Engineer: The starting design is a nanobody against acyl carrier protein from Bacteroides.

Target sequence: MERTEVLSKIQEILADAIDNEDLVLSETSSPSSVDDWDSLVHFNMIMELQSEYGVRFGTAEIQGWCCVGDIITSIIAKV

Starting nanobody: QVQLQESGGGLVQAGGSLRLSCAASGTIISIDPVGWYRQAPGKERELVAGILGDDITAYADSVKGRFTISRDNAKNTVYLQMNSLKPEDTAVYYCAVRARVRGSGGRYPDYWGQGTQVTVSS

Predicted starting complex, target first:
């Protein structure tokens, strides 16, 4: 599974959640760098990613994410 | 089979309170994370509150300060305390989980409850 494929999926999920079809993410994107990425959007992203990949993230793992790149790494390690 | 049961809905006057419960039974080993969703007539289902682990919570702006989500791990149950209810809170409320299920081979399927009606009269 390619990191760019996972990035694209995260981008799709966030774009829909914040209602911004023009959203472009990079691996350095984070809640502080993306408008409207609040706690509810973040929670929705977690639920959608767990459904999409059939995985479960731990609480400490989630709290340790600093950016999209960390989320991608978490997903690839579990699939 | 997996059994999620919402309860605690009903008819209440504006300004009132209700406490919804989402209880897991059967083959569900754990419920985490849990989201509470609602669907008003003619509207799409919307996420209103979520809980991850014991203390990571999120709320929609429309319910912040009025709704509180919490968890009782001993009972494998998640609660939604709804205070200061308004007519616009009228909806069917659903809990949804990704759950580890005994015998699932490690898969985490999505489960939804049947829904509980909340009606807030003016």
């Amino acid at each position: 599974m390619e990191r760019t494929e996972v990035l694209s999926k995260i981008q799709e999920i966030l774009a829909d959640a914040i209602d911004n079809e023009d959203l472009v993410l990079s691996e350095t994107s984070s809640p502080s760098s993306v408008d409207d990425w609040d706690s509810l959007v973040h929670f929705n992203m977690i639920m959608e990613l767990q459904s999409e990949y059939g995985v479960r993230f731990g609480t400490a793992e989630i709290q340790g994410w600093c950016c999209v790149g960390d989320i991608i790494t978490s997903i690839i390690a579990k699939v | 089979q997996v059994q999620l049961q919402e309860s605690g809905g009903g008819l209440v006057q504006a300004g009132g309170s209700l406490r919804l419960s989402c209880a897991a039974s059967g083959t569900i080993i754990s419920i985490d994370p849990v989201g509470w969703y609602r669907q008003a007539p003619g509207k799409e289902r919307e996420l209103v509150a979520g809980i991850l682990g014991d203390d990571i919570t999120a709320y929609a702006d429309s319910v912040k300060g009025r709704f509180t989500i919490s968890r009782d791990n001993a009972k494998n149950t998640v609660y939604l305390q709804m205070n200061s209810l308004k007519p616009e809170d009228t909806a069917v409320y659903y809990c949804a989980v990704r759950a580890r299920v005994r015998g699932s081979g490690g898969r985490y399927p999505d489960y939804w409850g049947q829904g509980t009606q909340v009606t807030v009269s003016s």

How does it sit?

Analyst: Every structure and every verdict on binding here is predicted rather than measured. Numbering runs sequentially along each chain, not by an antibody scheme.

The binder's Pro33 in CDR1 and framework Leu47 cover a helical patch of target Leu40, Phe43, Asn44 and Met47. In CDR2, Leu52 meets target Ile62, Ile56 meets Gln63, and Ala58 rests against Ser39 and Leu40. In CDR3, Arg98 and Asp110 hydrogen-bond to target Gln50 and Ser51, respectively. Binder Ser30, Asp32, Arg100 and Tyr108 gather around Arg56, on a target loop.

Engineer: What happens with S30Q/I31W/G50F/Y108D?

Analyst: That candidate ranks worse than the start. Binder Ser30 and Tyr108 originally engage target Arg56, Gly50 grazes Phe43, and Ile31 has no steady partner. The candidate cannot be placed reliably, so no new contacts identify a cause.

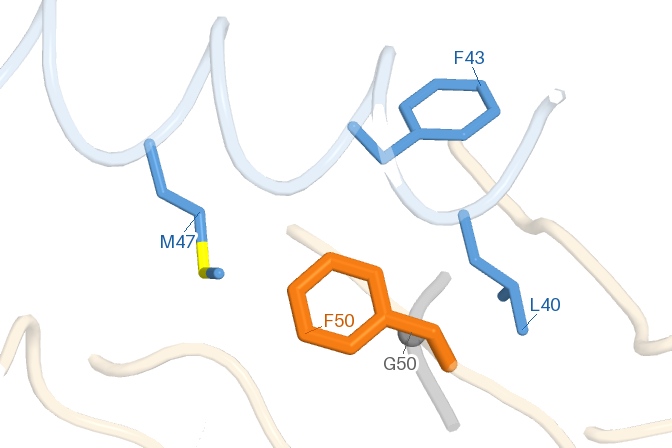
G50F near target Leu40, Phe43 and Met47, with the old side chain gray, the new one orange and target residues blue. Here and below, any dashes link polar atoms that lie close in one sampled model; only those that persist from model to model count as bonds in the text.

Engineer: And R98N, in CDR3?

Analyst: It ranks better and becomes the current lead. Arginine lies against target Gln50 and hydrogen-bonds to its backbone; asparagine also bonds to Gln50. A short, neutral polar group may fit this spot more easily than a long, charged one.

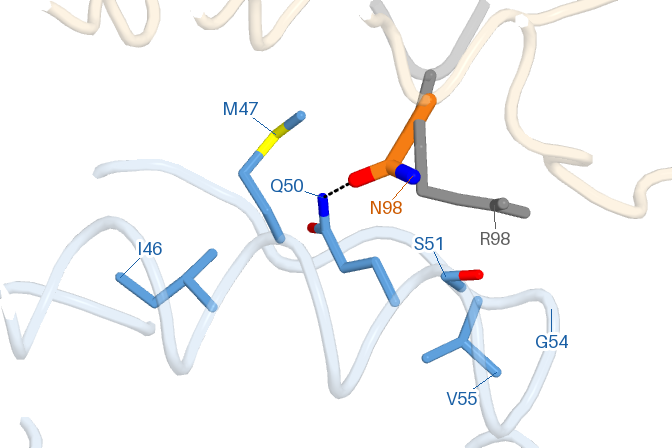
R98N beside target Met47, Gln50 and Ser51.

Engineer: What does I56L do in CDR2?

Analyst: It is predicted to be tolerated, ranking about level, and the current lead stays. Both isomers contact target Thr59 and Gln63, so moving the side chain's branch seems to matter little here.

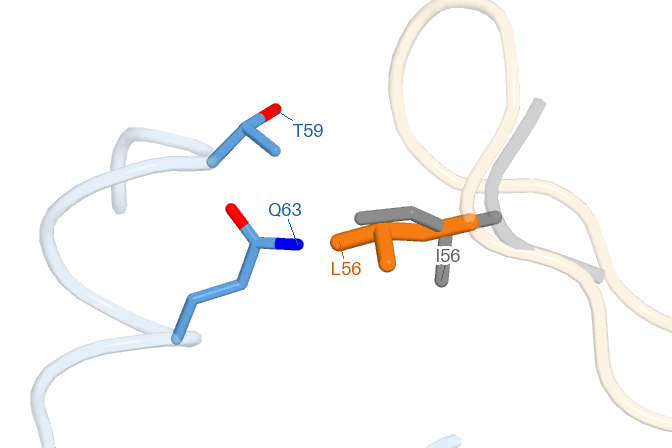
I56L with target Thr59 and Gln63.

Engineer: How about V34Y/I56L/P109R/D110S?

Analyst: This ranks far better, and all four replacements enter the current lead. Binder Leu56 now lies against target Phe43 and Thr59, rather than Thr59 and Gln63. CDR1 position 34 still only brushes Phe43. In CDR3, Arg109 gains a faint contact with target Ser51, and Ser110 keeps the hydrogen bond to it.

Elsewhere, the binder gains hydrogen bonds from Asp32's backbone to target Gln50 and from framework Tyr37 to target Asn44, while its Ala58 reaches Phe43. The whole face may be settling better, but no single replacement can take credit.

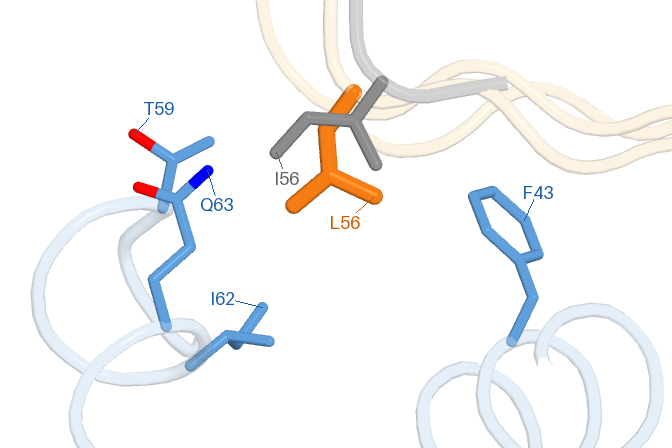
I56L among target Phe43, Thr59, Ile62 and Gln63.

Engineer: What comes of I31D/D54E/A58G/Y108G?

Analyst: It is predicted to weaken binding greatly, with no dependable pose. In the current lead, binder Ile31 and Asp54 lack steady contacts, but Ala58 touches target Ser39, Leu40 and Phe43, and Tyr108 lies along target Val55 and Arg56. Glycines remove those side chains and loosen the backbone, which plausibly contributes.

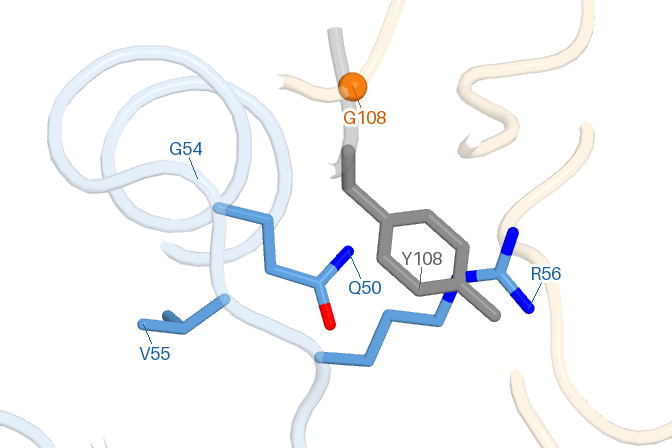
Y108G beside target Gly54, Val55 and Arg56.

Engineer: And N98T/G106Y, both in CDR3?

Analyst: The pair ranks far worse. Binder Asn98 contacts target Met47 and hydrogen-bonds to Gln50, whereas threonine hardly reaches either. Position 106 skims target Gly54 both ways. The hydrogen bonds from binder Asp32 to Gln50 and Tyr37 to Asn44 also go, as does Leu56's contact with Phe43. Threonine's shorter reach is a possible cause, though it isn't isolated.

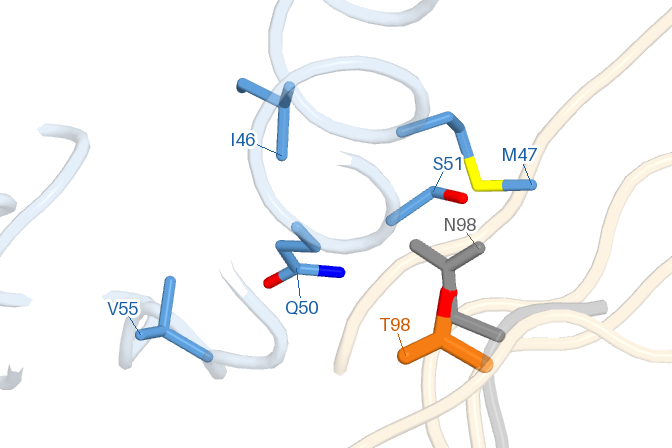
N98T near target Met47, Gln50 and Val55.

Engineer: Where does G35F/L56M/A58S/S110A land?

Analyst: It ranks far worse than the current lead. Phe35 in CDR1 gains contact with target Phe43, Asn44 and Met47, Met56 adds Gln63, and Ser58 hydrogen-bonds to Ser39 and the Leu40 backbone. However, Ala110 loses the bond to target Ser51, while binder Leu47 leaves Phe43 and Leu52 leaves Thr59. The added contacts may come at the expense of better ones.

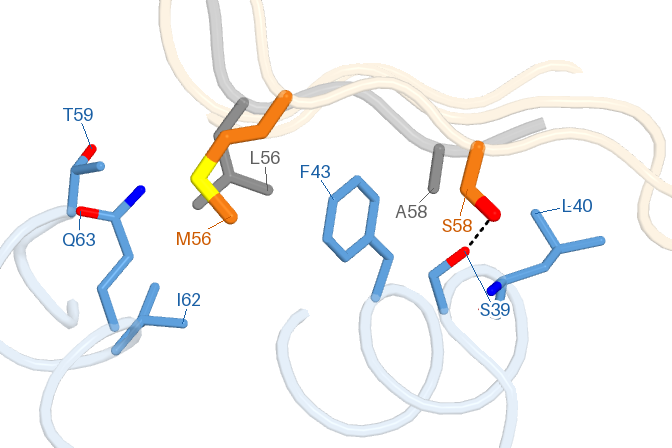
L56M/A58S with target Ser39, Leu40, Phe43, Thr59 and Gln63.

Engineer: What about L56F/Y108L?

Analyst: That is predicted to be very damaging. Binder Phe56 keeps target Phe43 but trades Thr59 for Ile62. Leu108 stays by the target loop, yet loses tyrosine's Val55 contact and its backbone hydrogen bond with Gly54. A side chain can influence how its backbone pairs, although either replacement could be responsible.

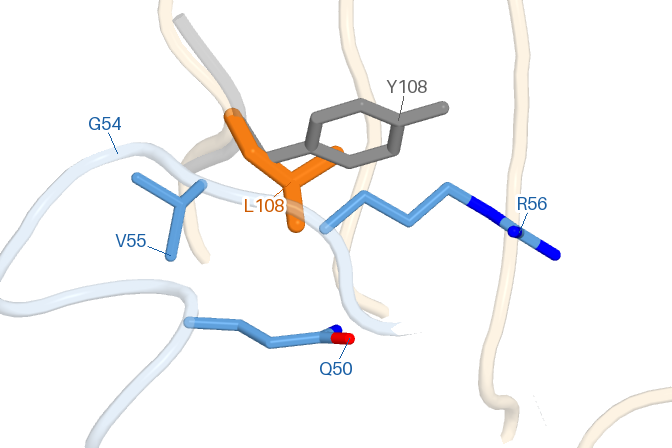
Y108L against target Gln50, Gly54, Val55 and Arg56.

Engineer: How does G35D/L56E/R107I/S110K fare?

Analyst: It ranks far worse, and the binder sits differently. Its Asp35 forms a salt bridge with target Arg56, while Glu56 has no steady partner in place of leucine's Phe43 and Thr59. Position 107 moves from target Gly54 to Thr73, and 110 from Ser51 to the edge of Ala77 and Lys78. The new charges may be incompatible with the earlier, largely hydrophobic fit.

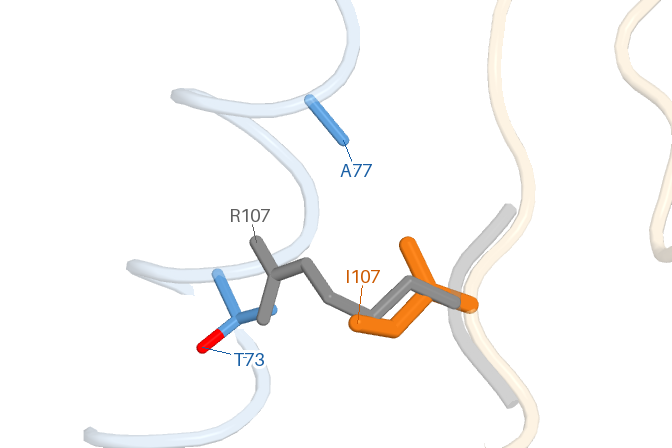
R107I near target Thr73 and Ala77, with the old binder laid onto the new pose.

Engineer: And A58G alone?

Analyst: Predicted binding weakens sharply. Alanine nestles against target Ser39, Leu40 and Phe43; glycine retains only a trace of the Leu40 contact. One methyl group evidently matters, probably by filling space and perhaps by steadying the backbone.

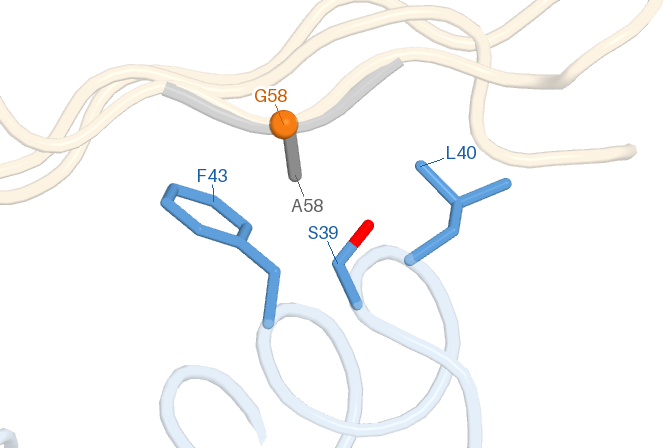
A58G beside target Ser39, Leu40 and Phe43.

Engineer: What does P33I do in CDR1?

Analyst: It ranks far worse. Isoleucine touches target Phe43 and Met47, as proline does. But neighbouring Asp32 exchanges its backbone hydrogen bond to target Gln50 for another bond to that residue, and binder Leu52 loses Thr59. Proline's ring may hold the loop in a useful shape.

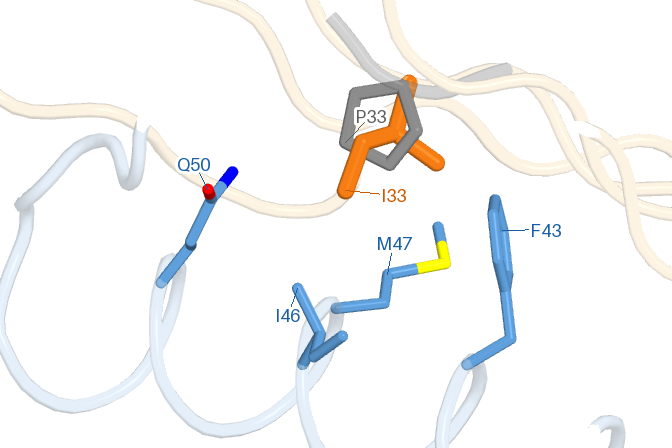
P33I with target Phe43, Ile46, Met47 and Gln50.

Engineer: And R107L, in CDR3?

Analyst: The ranking is essentially unchanged, so the current lead keeps arginine. Either residue rests on target Gly54, suggesting that this contact needs no positive charge.

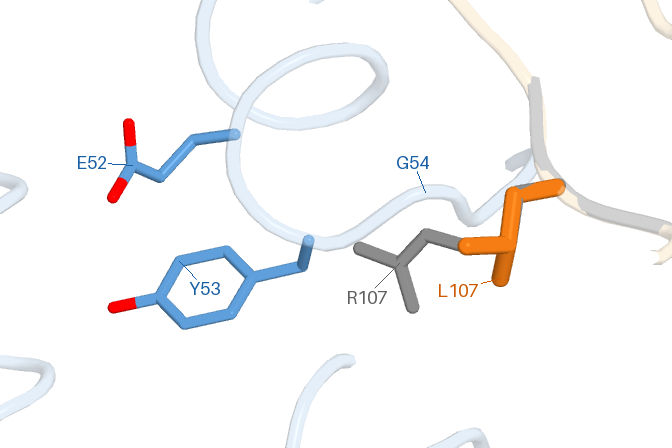
R107L near target Glu52, Tyr53 and Gly54.

Engineer: What follows from Y34H/L52V/V97I/Y108F?

Analyst: Together they are predicted to be highly damaging. Binder positions 34 and 97 remain marginal contacts, and Phe108 preserves tyrosine's interactions with the target loop. In CDR2, the shorter Val52 loses target Ile62, Leu56 shifts from Phe43 to Ile62, and Ala58 loses Phe43. Framework Leu47 also leaves target Asn44. Poorer packing around Phe43 is a reasonable inference.

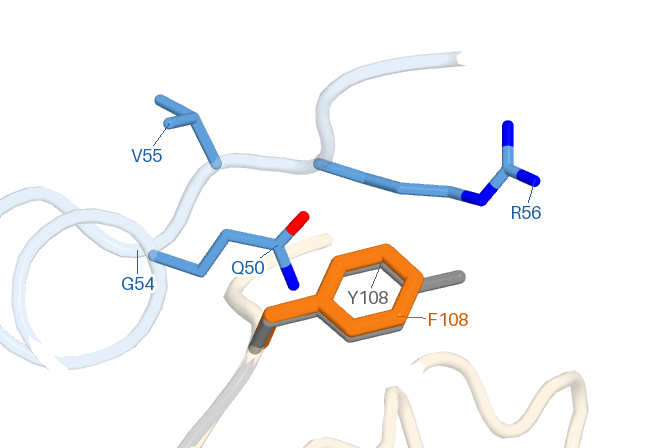
Y108F alongside target Gly54, Val55 and Arg56.

Engineer: What if N98R restores the starting residue?

Analyst: It ranks far worse. Asparagine's contacts with target Met47 and Gln50 give way to a complex with no trustworthy pose. This agrees with the earlier preference for asparagine, and arginine may be even harder to accommodate in the current lead.

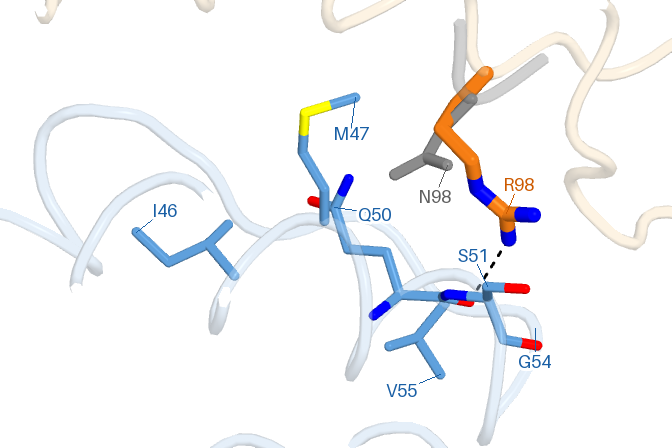
N98R among target Met47, Gln50 and Ser51.

Engineer: And Y34V/G35D/N98D/Y108G?

Analyst: This candidate also ranks far worse, and its placement is uncertain. It shrinks binder Tyr34 near target Phe43, puts two acids at positions beside nonpolar Met47, and removes the ring lying on target Val55 and Arg56. Burying charge is generally costly, but these effects cannot be separated.

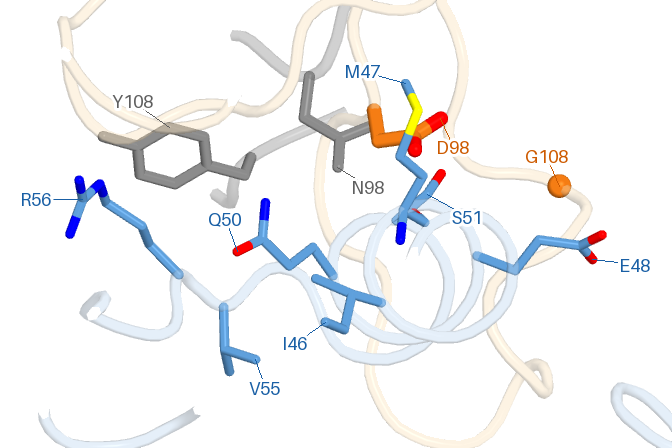
N98D/Y108G near target Met47, Glu48, Gln50 and Arg56, with the candidate laid onto the earlier design's pose.

Engineer: How about Y108W/R109Y?

Analyst: The pair is predicted to be advantageous and becomes the current lead. Binder Trp108 keeps the backbone bond with target Gly54 and the contacts with Val55 and Arg56, and now packs against Gly54 too. Tyr109, like arginine, only grazes target Ser51, while binder Leu56 adds Gln63. The broader ring may cover the loop better, though the gain belongs to both replacements together.

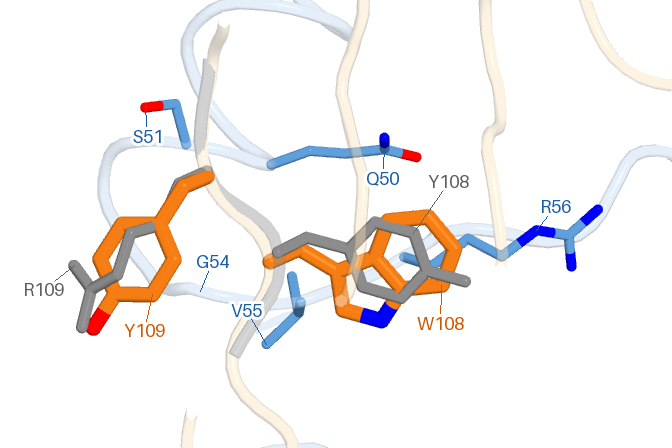
Y108W/R109Y with target Ser51, Gly54, Val55 and Arg56.

Engineer: What happens with D32S/Y34Q, in CDR1?

Analyst: It is predicted to weaken binding substantially. Ser32 hydrogen-bonds to target Arg56, but aspartate's salt bridge there and its backbone bond to Gln50 are gone. Binder Gln34, Leu47 and Leu52 pick up target Met47, while Pro33 loses both Phe43 and Met47, and Tyr37 loses its bond to Asn44. The rearranged contacts apparently fail to compensate.

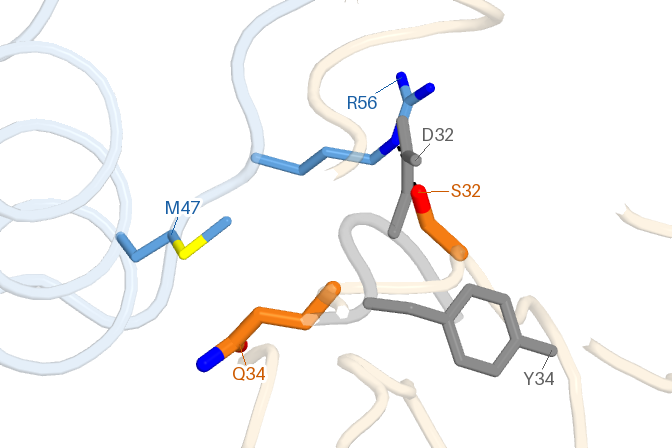
D32S/Y34Q beside target Met47 and Arg56.

Engineer: And G50Q/L52M/R107H/Y109D?

Analyst: That set ranks far worse. The binder's new Gln50 in CDR2 presses on target Phe43 and bonds to its backbone, but binder Pro33, Leu47 and position 52 all lose Phe43. Met52 lies against target Ile46 and Ile62, and positions 107 and 109 keep their contacts. Filling the space above glycine may displace the hydrophobic cluster.

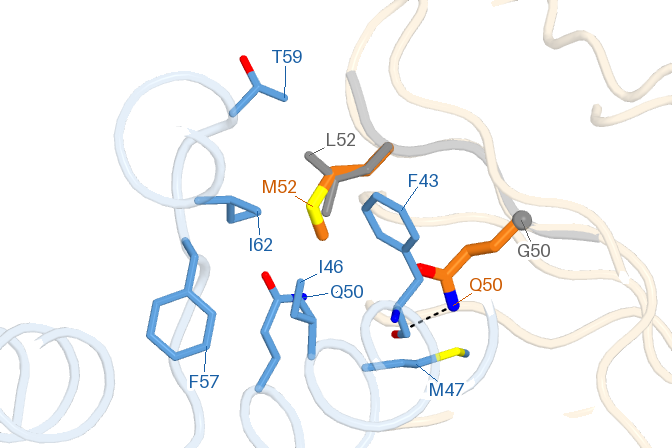
G50Q/L52M among target Phe43, Ile46, Thr59 and Ile62.

Engineer: What about P33M/W108S?

Analyst: It is predicted to be severely damaging. Binder Met33 adds target Ile46 to proline's contacts, but Asp32 loses its backbone bond to Gln50, as with P33I. Ser108 retains the backbone bond to target Gly54 with none of tryptophan's packing, and binder Arg100 approaches the similarly charged target Arg56. Altered loop shape and lost coverage could both contribute.

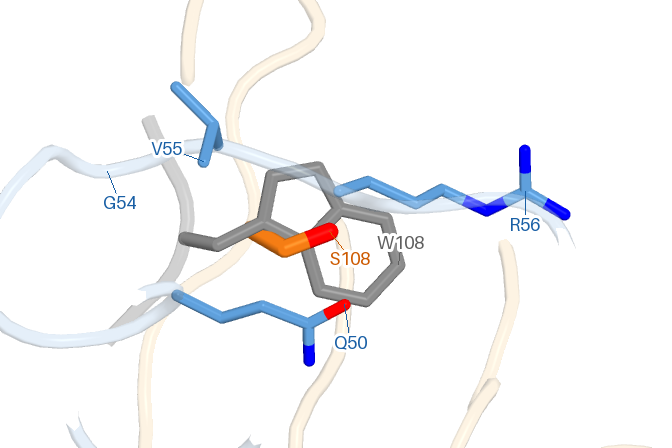
W108S next to target Gly54, Val55 and Arg56.

Engineer: Which design ranks best overall?

Analyst: The one carrying V34Y/I56L/R98N/Y108W/P109Y/D110S. It ranks far better than the start, and its interface is predicted with confidence.

Its sequence: QVQLQESGGGLVQAGGSLRLSCAASGTIISIDPYGWYRQAPGKERELVAGILGDDLTAYADSVKGRFTISRDNAKNTVYLQMNSLKPEDTAVYYCAVNARVRGSGGRWYSYWGQGTQVTVSS

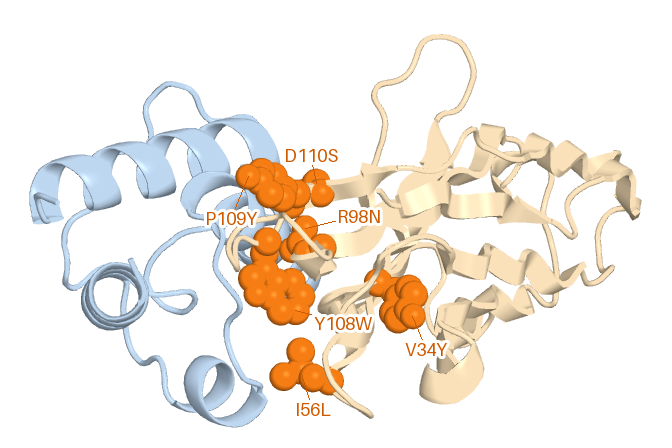
The whole final complex, with the target pale blue, the binder pale orange and side chains that differ from the start as orange spheres.

Engineer: What does this target want from a binder?

Analyst: The predictions favor a closely fitted hydrophobic surface around target Phe43, supplied by binder Pro33, Leu47, Leu52, Leu56 and Ala58. Single replacements support rigid proline at 33 over isoleucine, and alanine's methyl at 58 over glycine.

Around that core, they favor specific polar partners: compact, neutral Asn98 for target Gln50, acidic Asp32 for Arg56, Tyr37 for Asn44, and a hydrogen-bonding residue such as Ser110 for Ser51. A broad aromatic at binder 108 appears to suit the target loop from Gly54 to Arg56. Of these, only Asn98 is tested in isolation. Binder position 107 accepts either arginine or leucine.

The predictions disfavor arginine at binder 98 and, on evidence from combined replacements, small residues at 108, bulk at Gly35 or Gly50, and new charges in the hydrophobic patch. They favor preserving the fit around target Phe43 over adding contacts that disturb it.